The target was a STAS/SEC14 domain-containing protein from Hymenobacter, and the sequence used may represent one domain of it. The binding site spanned a helix, neighbouring strands and several loops.

Target sequence: MQLELILELPQLTISYDHDNQWLYVNWQGVHNQDSTRQGCLLILEVIRQRPVAKILNDNTNITHPSFQVTEWGISWLRTMHTAGLHYMAWVYAPTFPQRRASEAIVQYLANPTVASFDDLATAYYWLRQQQVSGPPMSA

The starting design was a 93-residue minibinder: MTKEEIKELLEEVKKEVPNMNSKQIEEKAAEVAKKLKNREEYKEFSAGLSKFYKEAYAAGNKALLRKIHLAKISLIREFVEAYGESSLRPKGR

In silico complex, binder last:
């Protein structure tokens, strides 16, 4: 197992998966709009220093998700794409009130591709299958 | 495996993981992955592992959180390797 811990905080763990060359992002505990925005900015800082084409975004350990994807989140995703991100597999918390609204907004985003999952194994498999072709767009 | 058997396997993991090092956890994850025959069995076990993670988080047990996190990632990797490659893997001899 070649999992490298990059950042370990009470609510967020970011690891680099050397075998798959992607970031594994584990969100945990209570998350609201402010804490998710803070986490998103940290992920952006990590990808700017170590560009990856893929992120496995794990929300299954969130105990209380009280956030939703807004215009800010879409802007963040576009910025992530400029930094090199092509694919994000988003595994939702079991009880996520704003899931449908978030999926609806994200599905219109051309890049990066954000796919929704109920379990990590399916998300992991899907993410491994994705082909990275062409360079990311310049900022 | 039945739901009862999956629950028993989960309880075994919950007892053992706190006292394992990283290599032992990876080996245990590989053993568990081989017993889970399909996506539904994996999802049942994984839901239990996520609950265990949340309990450790509520307790503030950082050392246990790291171990459960490693177990979770190791299991996913081993299960995907076995499940996603079952049709492509050379058949047993």
């Amino acid at each position: 197992m070649q999992l490298e811990l990059i950042l370990e905080l009470p609510q967020l763990t970011i690891s680099y998966d050397h075998d798959n060359q992607w970031l594994y992002v584990n969100w945990q505990g209570v998350h609201n709009q402010d804490s998710t925005r803070q986490g998103c900015l940290l992920i952006l800082e990590v990808i700017r220093q170590r560009p990856v084409a893929k992120i496995l975004n794990d929300n299954t350990n969130i105990t209380h998700p009280s956030f939703q994807v807004t215009e800010w989140g879409i802007s963040w995703l576009r910025t992530m794409h400029t930094a090199g991100l092509h694919y994000m597999a988003w595994v939702y918390a079991p009880t996520f009130p704003q899931r449908r609204a978030s999926e609806a907004i994200v599905q219109y985003l051309a890049n990066p591709t954000v796919a929704s999952f109920d379990d990590l194994a399916t998300a992991y498999y899907w993410l491994r299958q994705q082909q990275v072709s062409g360079p990311p767009m310049s900022a | 495996m039945t739901k009862e058997e999956i629950k028993e396997l989960l309880e075994e993991v919950k007892k053992e993981v706190p006292n394992m090092n990283s290599k032992q956890i990876e080996e245990k994850a590989a053993e568990v992955a081989k017993k889970l025959k399909n996506r539904e069995e994996y999802k049942e076990f994984s839901a239990g592992l996520s609950k265990f993670y949340k309990e450790a988080y509520a307790a503030g047990n950082k050392a246990l959180l790291r171990k459960i996190h490693l177990a979770k990632i190791s299991l996913i990797r081993e299960f995907v390797e076995a499940y996603g490659e079952s049709s492509l893997r050379p058949k047993g001899r």

The binder faced the site mainly through helices 3 and 4. Helix 3 lay against target loop residues such as Gln28, Asn61 and Asp119, while helix 4 crossed the target's strands at Glu8 and Tyr24 and its helix from Leu120 to Arg128. Each step mutated the running best, initially the starting design, and was compared with it. All structures and binding effects described here were computed estimates, which only experiments could confirm.

## Step 1: Ile73Leu

Ile73Leu, in helix 4, was predicted to stabilize the complex with the target. Isoleucine had packed against the target's Met1, Leu3 and Tyr24. Leucine kept the Leu3 and Tyr24 contacts, and the binder's Glu26 gained a hydrogen bond to the Met1 backbone. Moving the branch point away from the backbone may have suited both the helix and this hydrophobic patch. The variant became the running best.

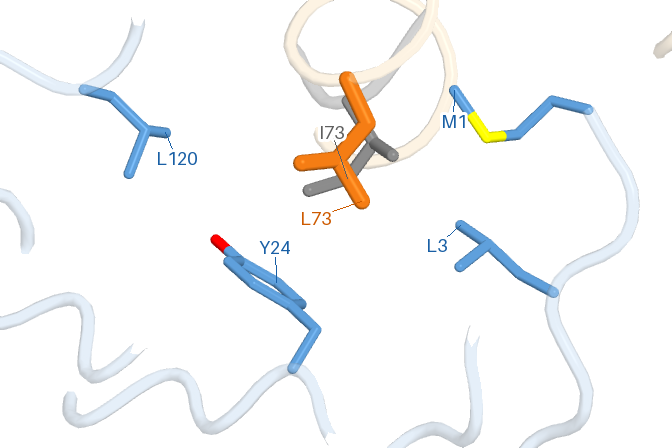
Ile73Leu near target Met1, Leu3, Tyr24 and Leu120, with the old side chain in gray, the new one in orange and target residues in blue. Throughout, dashed lines are the polar contacts of just the one model drawn; only those that persist from model to model count as bonds in the text.

## Step 2: Arg39Tyr

In silico, Arg39Tyr in helix 3 did not appreciably alter affinity. A salt bridge to the target's Asp119 gave way to a hydrogen bond with the same residue, suggesting that a neutral donor could serve here. Elsewhere, binder Tyr53, Lys54 and Lys72 lost contacts with target Gln28, Thr60 and Asp58, respectively, at no evident net cost. Arg39 was retained.

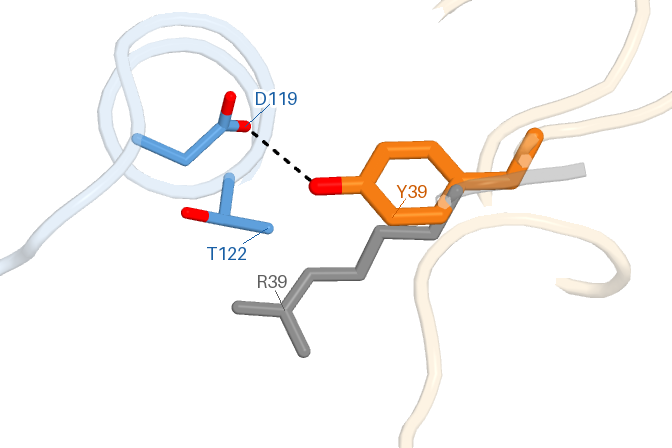
Arg39Tyr beside target Asp119 and Thr122.

## Step 3: Leu73Asn and Arg77Ser

Compared with the running best, Leu73Asn with Arg77Ser, both in helix 4, gave weaker predicted binding. Asn73 still met the target's Leu3 and Tyr24, but placed a polar amide against largely nonpolar surface. Ser77 lost arginine's salt bridge to target Asp19 and only grazed Met1 and Tyr124. Binder Glu26 and Leu70 also lost their hold on Met1. Poorer hydrophobic coverage was a plausible cause, though the two mutations could not be separated. Neither was kept.

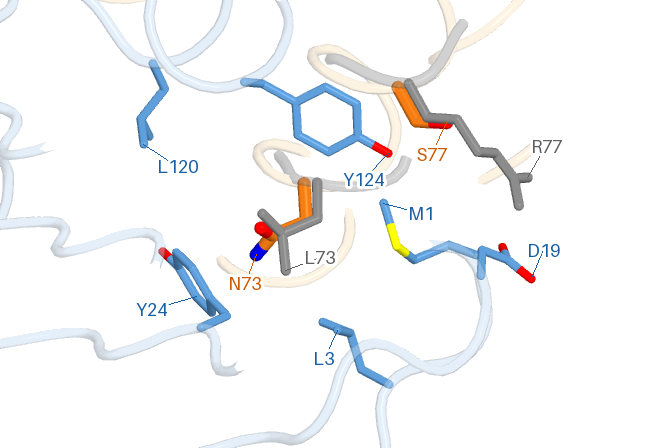
Leu73Asn and Arg77Ser with target Met1, Leu3, Asp19, Tyr24, Leu120 and Tyr124.

## Step 4: Lys72His and Arg89Lys

Lys72His and Arg89Lys, applied to helix 4, yielded a binder predicted to be tighter. Lys72 had formed a salt bridge with the target's Asp58, hydrogen bonded to Thr60 and packed against Leu120, whereas histidine merely brushed Leu120. Lys89 settled against target Tyr125, where arginine had made no lasting contact. Binder Tyr42 gained a hydrogen bond to the backbone of target Ala121, and Val80 gained packing on that residue. Closer seating on the target helix may have outweighed the lost polar contacts. Both mutations were carried forward, their individual contributions unresolved.

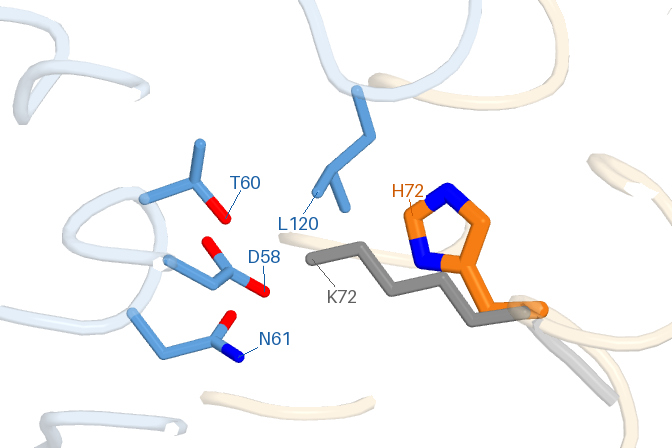
Lys72His near target Asp58, Thr60, Asn61 and Leu120.

## Step 5: Lys54Thr

With Lys54Thr in helix 3, modelled engagement with the target likely faded. Lysine had hydrogen bonded to the backbone of target Thr60 and packed along Asn61 and Thr63. The shorter threonine made only marginal contact with Thr63, so losing touch with this loop probably accounted for the decline. Lys54 stayed.

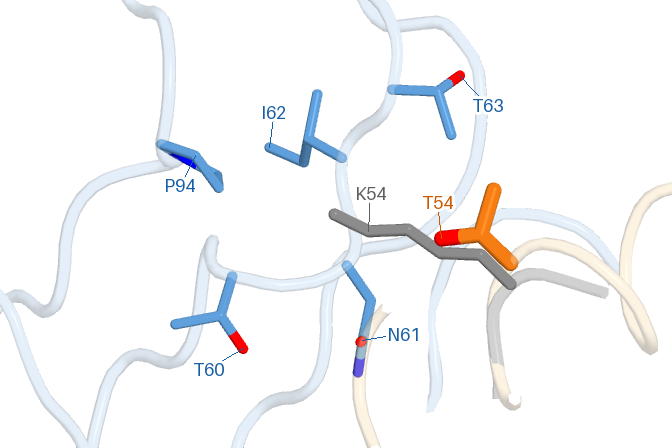
Lys54Thr beside target Thr60, Asn61, Ile62, Thr63 and Pro94.

## Step 6: Val80Tyr

The predicted outcome of Val80Tyr, in helix 4, was a greatly destabilized complex. Valine had nestled against the target's Ala121, Tyr124 and Tyr125. Tyrosine kept Tyr125 but left the other two, reaching instead to Arg128 and hydrogen bonding to Gln129. Binder Tyr42 and Leu88 lost contacts with Ala121, and Lys54 lost its bond to target Thr60. The ring was probably too large for the space and disturbed the surrounding interface. The mutation was discarded.

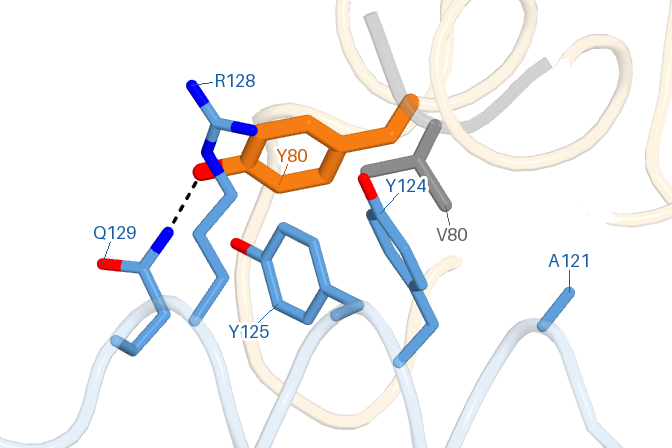
Val80Tyr against target Ala121, Tyr124, Tyr125, Arg128 and Gln129.

## Step 7: Ala56Gln and Arg77Tyr

In silico, Ala56Gln in helix 3 together with Arg77Tyr in helix 4 lowered affinity. Position 56 had no persistent target contact before or after. Tyr77 preserved packing against the target's Met1 and Tyr124 but could not form the salt bridge to Asp19. Although that was the visible loss, an indirect effect of Gln56 was also possible. The pair was not adopted.

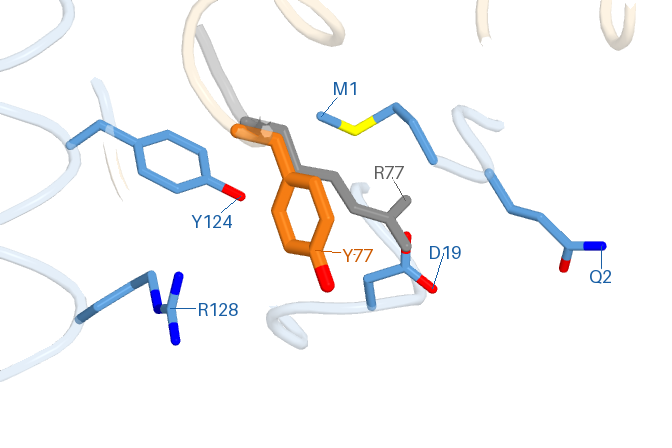
Arg77Tyr with target Met1, Gln2, Asp19, Tyr124 and Arg128.

## Step 8: Ser50His and Lys54Pro

Against the running best, Ser50His with Lys54Pro, both in helix 3, was computed to bind far more weakly. His50 hydrogen bonded to the target's Asn61, which serine had scarcely reached, but Pro54 gave up all of lysine's contacts with the Thr60 to Thr63 loop. Binder Tyr53 lost its bond to target Asn26, and His69 disengaged from target Tyr24. Proline lacks a backbone amide hydrogen and may have distorted the helix, although its effect was not isolated. Both mutations were dropped.

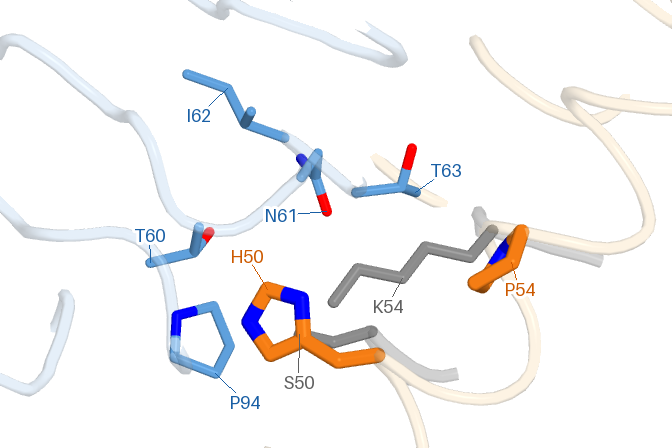
Lys54Pro and Ser50His beside target Thr60, Asn61, Ile62, Thr63 and Pro94.

## Step 9: His69Asn

Introducing His69Asn into helix 4 yielded a tighter binder in the model. Histidine had hydrogen bonded to the target's Tyr24 and packed against Tyr24 and Asn26. Asparagine kept only the hydrogen bond. A smaller polar group may have fitted more comfortably against these strands, but the contacts alone did not explain the gain. Asn69 entered the running best.

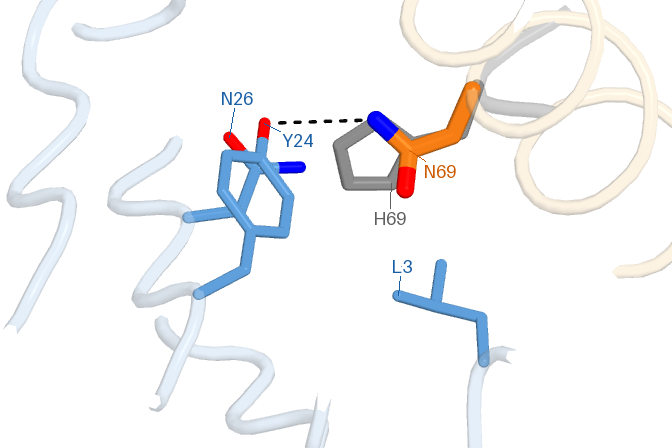
His69Asn facing target Leu3, Tyr24 and Asn26.

## Step 10: Arg66Ile

The predicted engagement of the helix 4 variant Arg66Ile fell sharply. Arginine had formed a salt bridge with the target's Glu8, which the short, nonpolar isoleucine hardly contacted. Binder Tyr57 also lost packing on target Pro10, and Tyr42 lost its bond to the Ala121 backbone. These wider losses suggested that the charge pair helped to position the binder. Arg66 was retained.

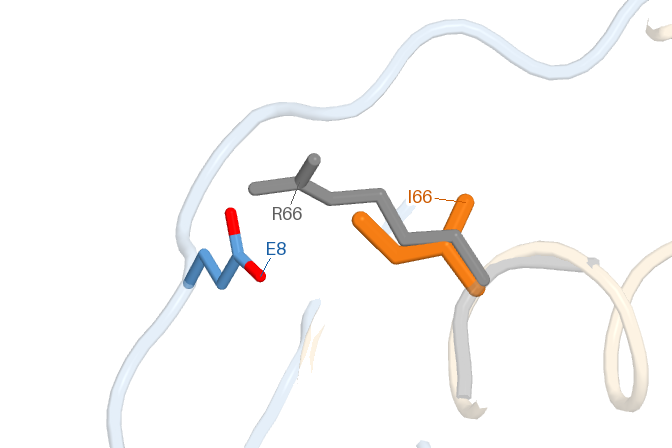
Arg66Ile opposite target Glu8.

## Step 11: Lys54Thr and Arg77Val

Lys54Thr in helix 3, combined with Arg77Val in helix 4, left the computed stability of the complex about unchanged. Thr54 lacked the bond to the target's Thr60 backbone but, unlike in step 5, packed against Asn61 and Thr63. Val77 kept contact with target Met1 and Tyr124 while losing Asp19. Retained packing may have been enough at both positions, though both the partner mutation and the background differed from step 5. The running best was unchanged.

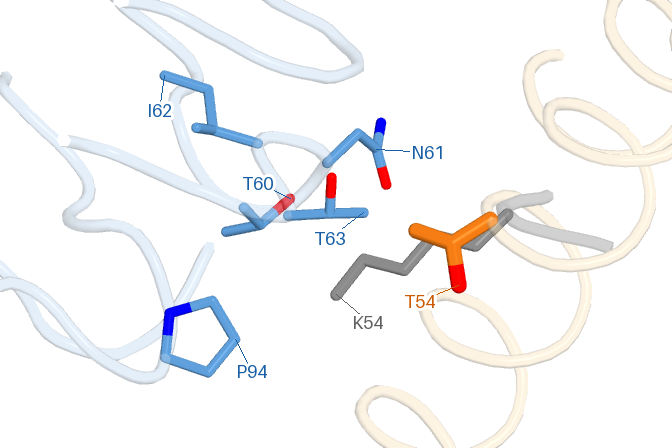
Lys54Thr shown with target Thr60, Asn61, Ile62, Thr63 and Pro94.

## Step 12: Arg39Asn, Val80Glu and Lys89Ile

In silico, Arg39Asn in helix 3 with Val80Glu and Lys89Ile in helix 4 lowered affinity substantially. Asn39 lost arginine's links to the target's Asp119 and Thr122, and Ile89 left Tyr125. Glu80 gained a salt bridge to target Arg128 but, like Tyr80 earlier, abandoned Ala121 and Tyr124. Binder Tyr42, Lys43 and Lys54 also lost contacts. The new charge pair apparently could not offset this broad retreat from the target helix. Blame could not be assigned to any one mutation, and none was kept.

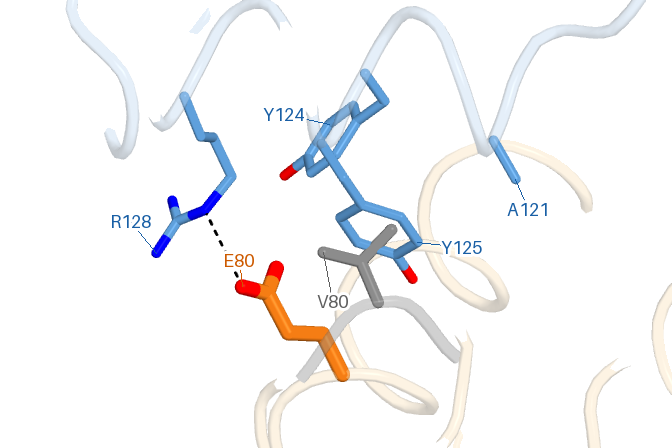
Val80Glu near target Ala121, Tyr124, Tyr125 and Arg128.

## Step 13: Ser74Ala, Lys91Tyr and Gly92Val

Relative to the running best, Ser74Ala and Lys91Tyr in helix 4, with Gly92Val in the following loop, gave stronger predicted binding. Ala74 packed against the target's Met1, which serine had only skimmed. Positions 91 and 92 had lacked stable contacts; Tyr91 now lightly touched target Thr122, and Val92 packed against Tyr125 and Trp126. Added nonpolar contact at the edges of the interface was a likely explanation. All three were carried forward as a set.

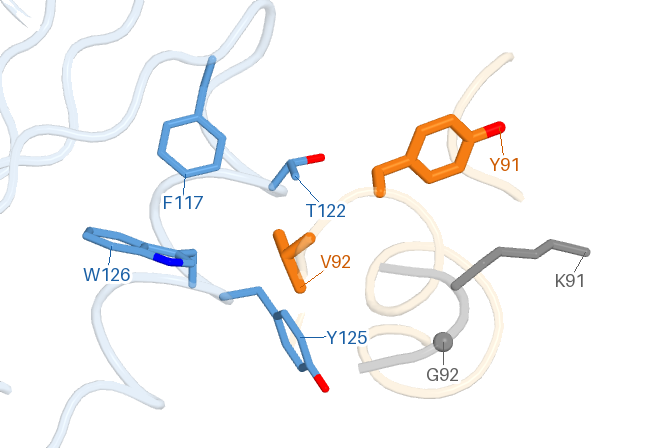
Gly92Val and Lys91Tyr near target Phe117, Thr122, Tyr125 and Trp126, with the old binder laid onto the new pose.

## Step 14: Arg77Tyr

Arg77Tyr, applied alone to helix 4, yielded a binder predicted to be equivalent to the running best. The salt bridge to the target's Asp19 disappeared, and packing on Met1 and Tyr124 thinned to glancing contacts with those residues and Arg128. The bridge therefore seemed dispensable, and the decline in step 7 may have reflected Gln56 or the earlier background. Arg77 remained.

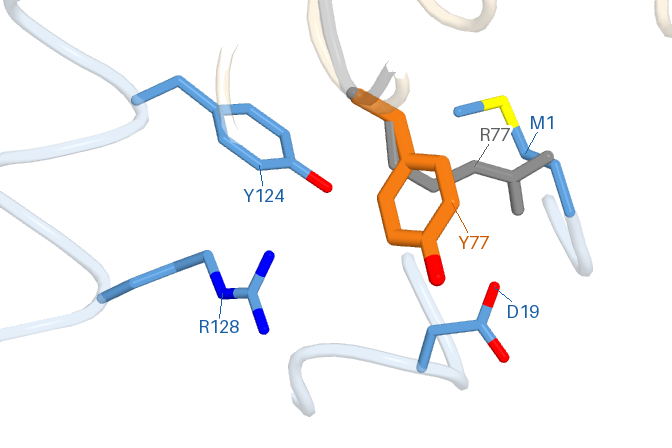
Arg77Tyr beside target Met1, Asp19, Tyr124 and Arg128.

## Step 15: Ser50Tyr, Tyr57Arg and Val80Phe

With Ser50Tyr and Tyr57Arg in helix 3 and Val80Phe in helix 4, modelled engagement faded markedly. Tyr50 gained packing and a hydrogen bond at the target's Thr60. Arg57 bonded to and packed on target Gln28, but lost tyrosine's bond to the Pro10 backbone and its packing on Pro10 and Gly29. Phe80 kept only target Tyr125. Binder Arg66 and Glu85 gained packing, while Tyr42 and Lys43 lost contacts around target Asp119 and Ala121. The pattern at position 80 resembled step 6, although the other mutations may have contributed. All were discarded.

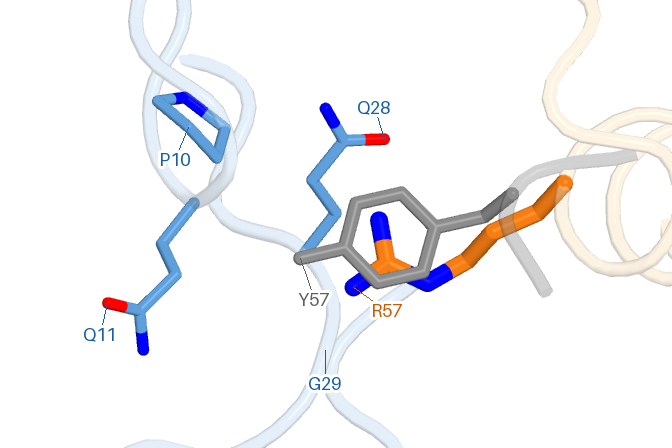
Tyr57Arg with target Pro10, Gln11, Gln28 and Gly29.

## Step 16: Tyr53Phe and Arg77Tyr

Tyr53Phe in helix 3, paired with Arg77Tyr in helix 4, was predicted to leave the complex about as stable as before. Without the hydroxyl, Phe53 lost the hydrogen bonds to the target's Asn26 and Gln28 but still packed against Gln28 and Asn61. Tyr77 behaved as in step 14, where it had been neutral alone, suggesting that the ring at position 53 mattered more than its hydroxyl. Neither mutation was adopted.

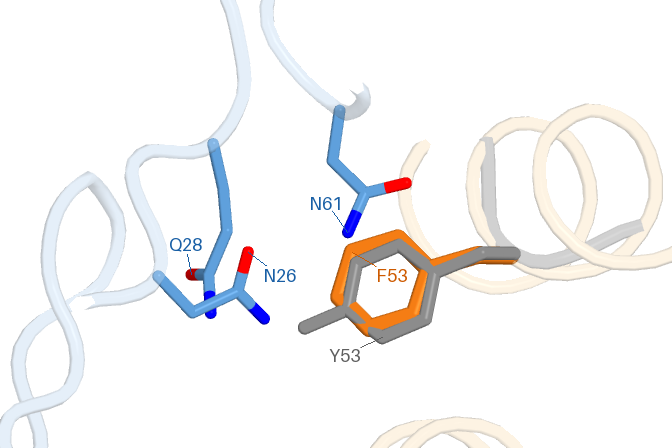
Tyr53Phe facing target Asn26, Gln28 and Asn61.

## Final design and the target's preferences

The best design was the one obtained in step 13: MTKEEIKELLEEVKKEVPNMNSKQIEEKAAEVAKKLKNREEYKEFSAGLSKFYKEAYAAGNKALLRKINLAHLALIREFVEAYGESSLKPYVR

It carried His69Asn, Lys72His, Ile73Leu, Ser74Ala, Arg89Lys, Lys91Tyr and Gly92Val. Its modelled interface was confident, and it was predicted to bind far better than the starting design.

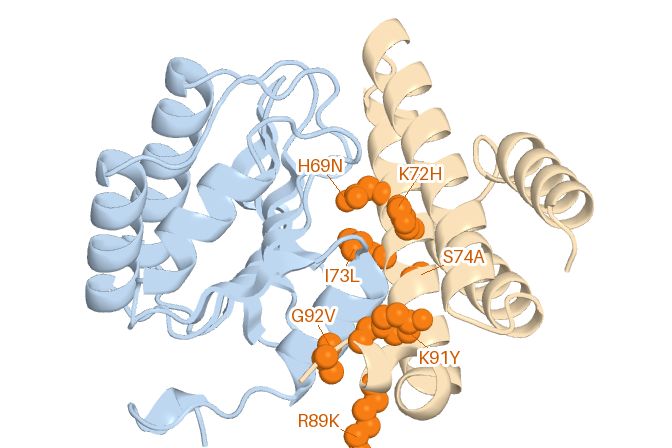
The final complex, with the target in pale blue, the binder in pale orange and side chains that differ from the start as orange spheres.

The predictions favored a compact hydrophobic residue at binder position 80, fitted against target Ala121, Tyr124 and Tyr125, and arginine at 66, paired with target Glu8. Near the target's Met1 and Tyr24, they favored leucine at 73 and a small hydrogen-bonding residue at 69. The preferred designs also covered the target helix with Ile76, Lys89 and Val92, and Met1 with Ala74, though none of these was tested alone.

On binder helix 3, the predictions supported an aromatic ring at 53, a residue at 54 that stays in contact with the target's Asn61 and Thr63, and a long hydrogen-bond donor at 39 for target Asp119. Tyr57, against target Pro10 and Gly29, appeared worth keeping on less direct evidence. Salt bridges were not equally valuable, since those from binder positions 39, 72 and 77 could be lost without a net predicted penalty. The changes to avoid were a nonpolar replacement for Arg66, bulk at 80 and, judging from combined mutations, charge at 80, a polar residue at 73 or proline within helix 3.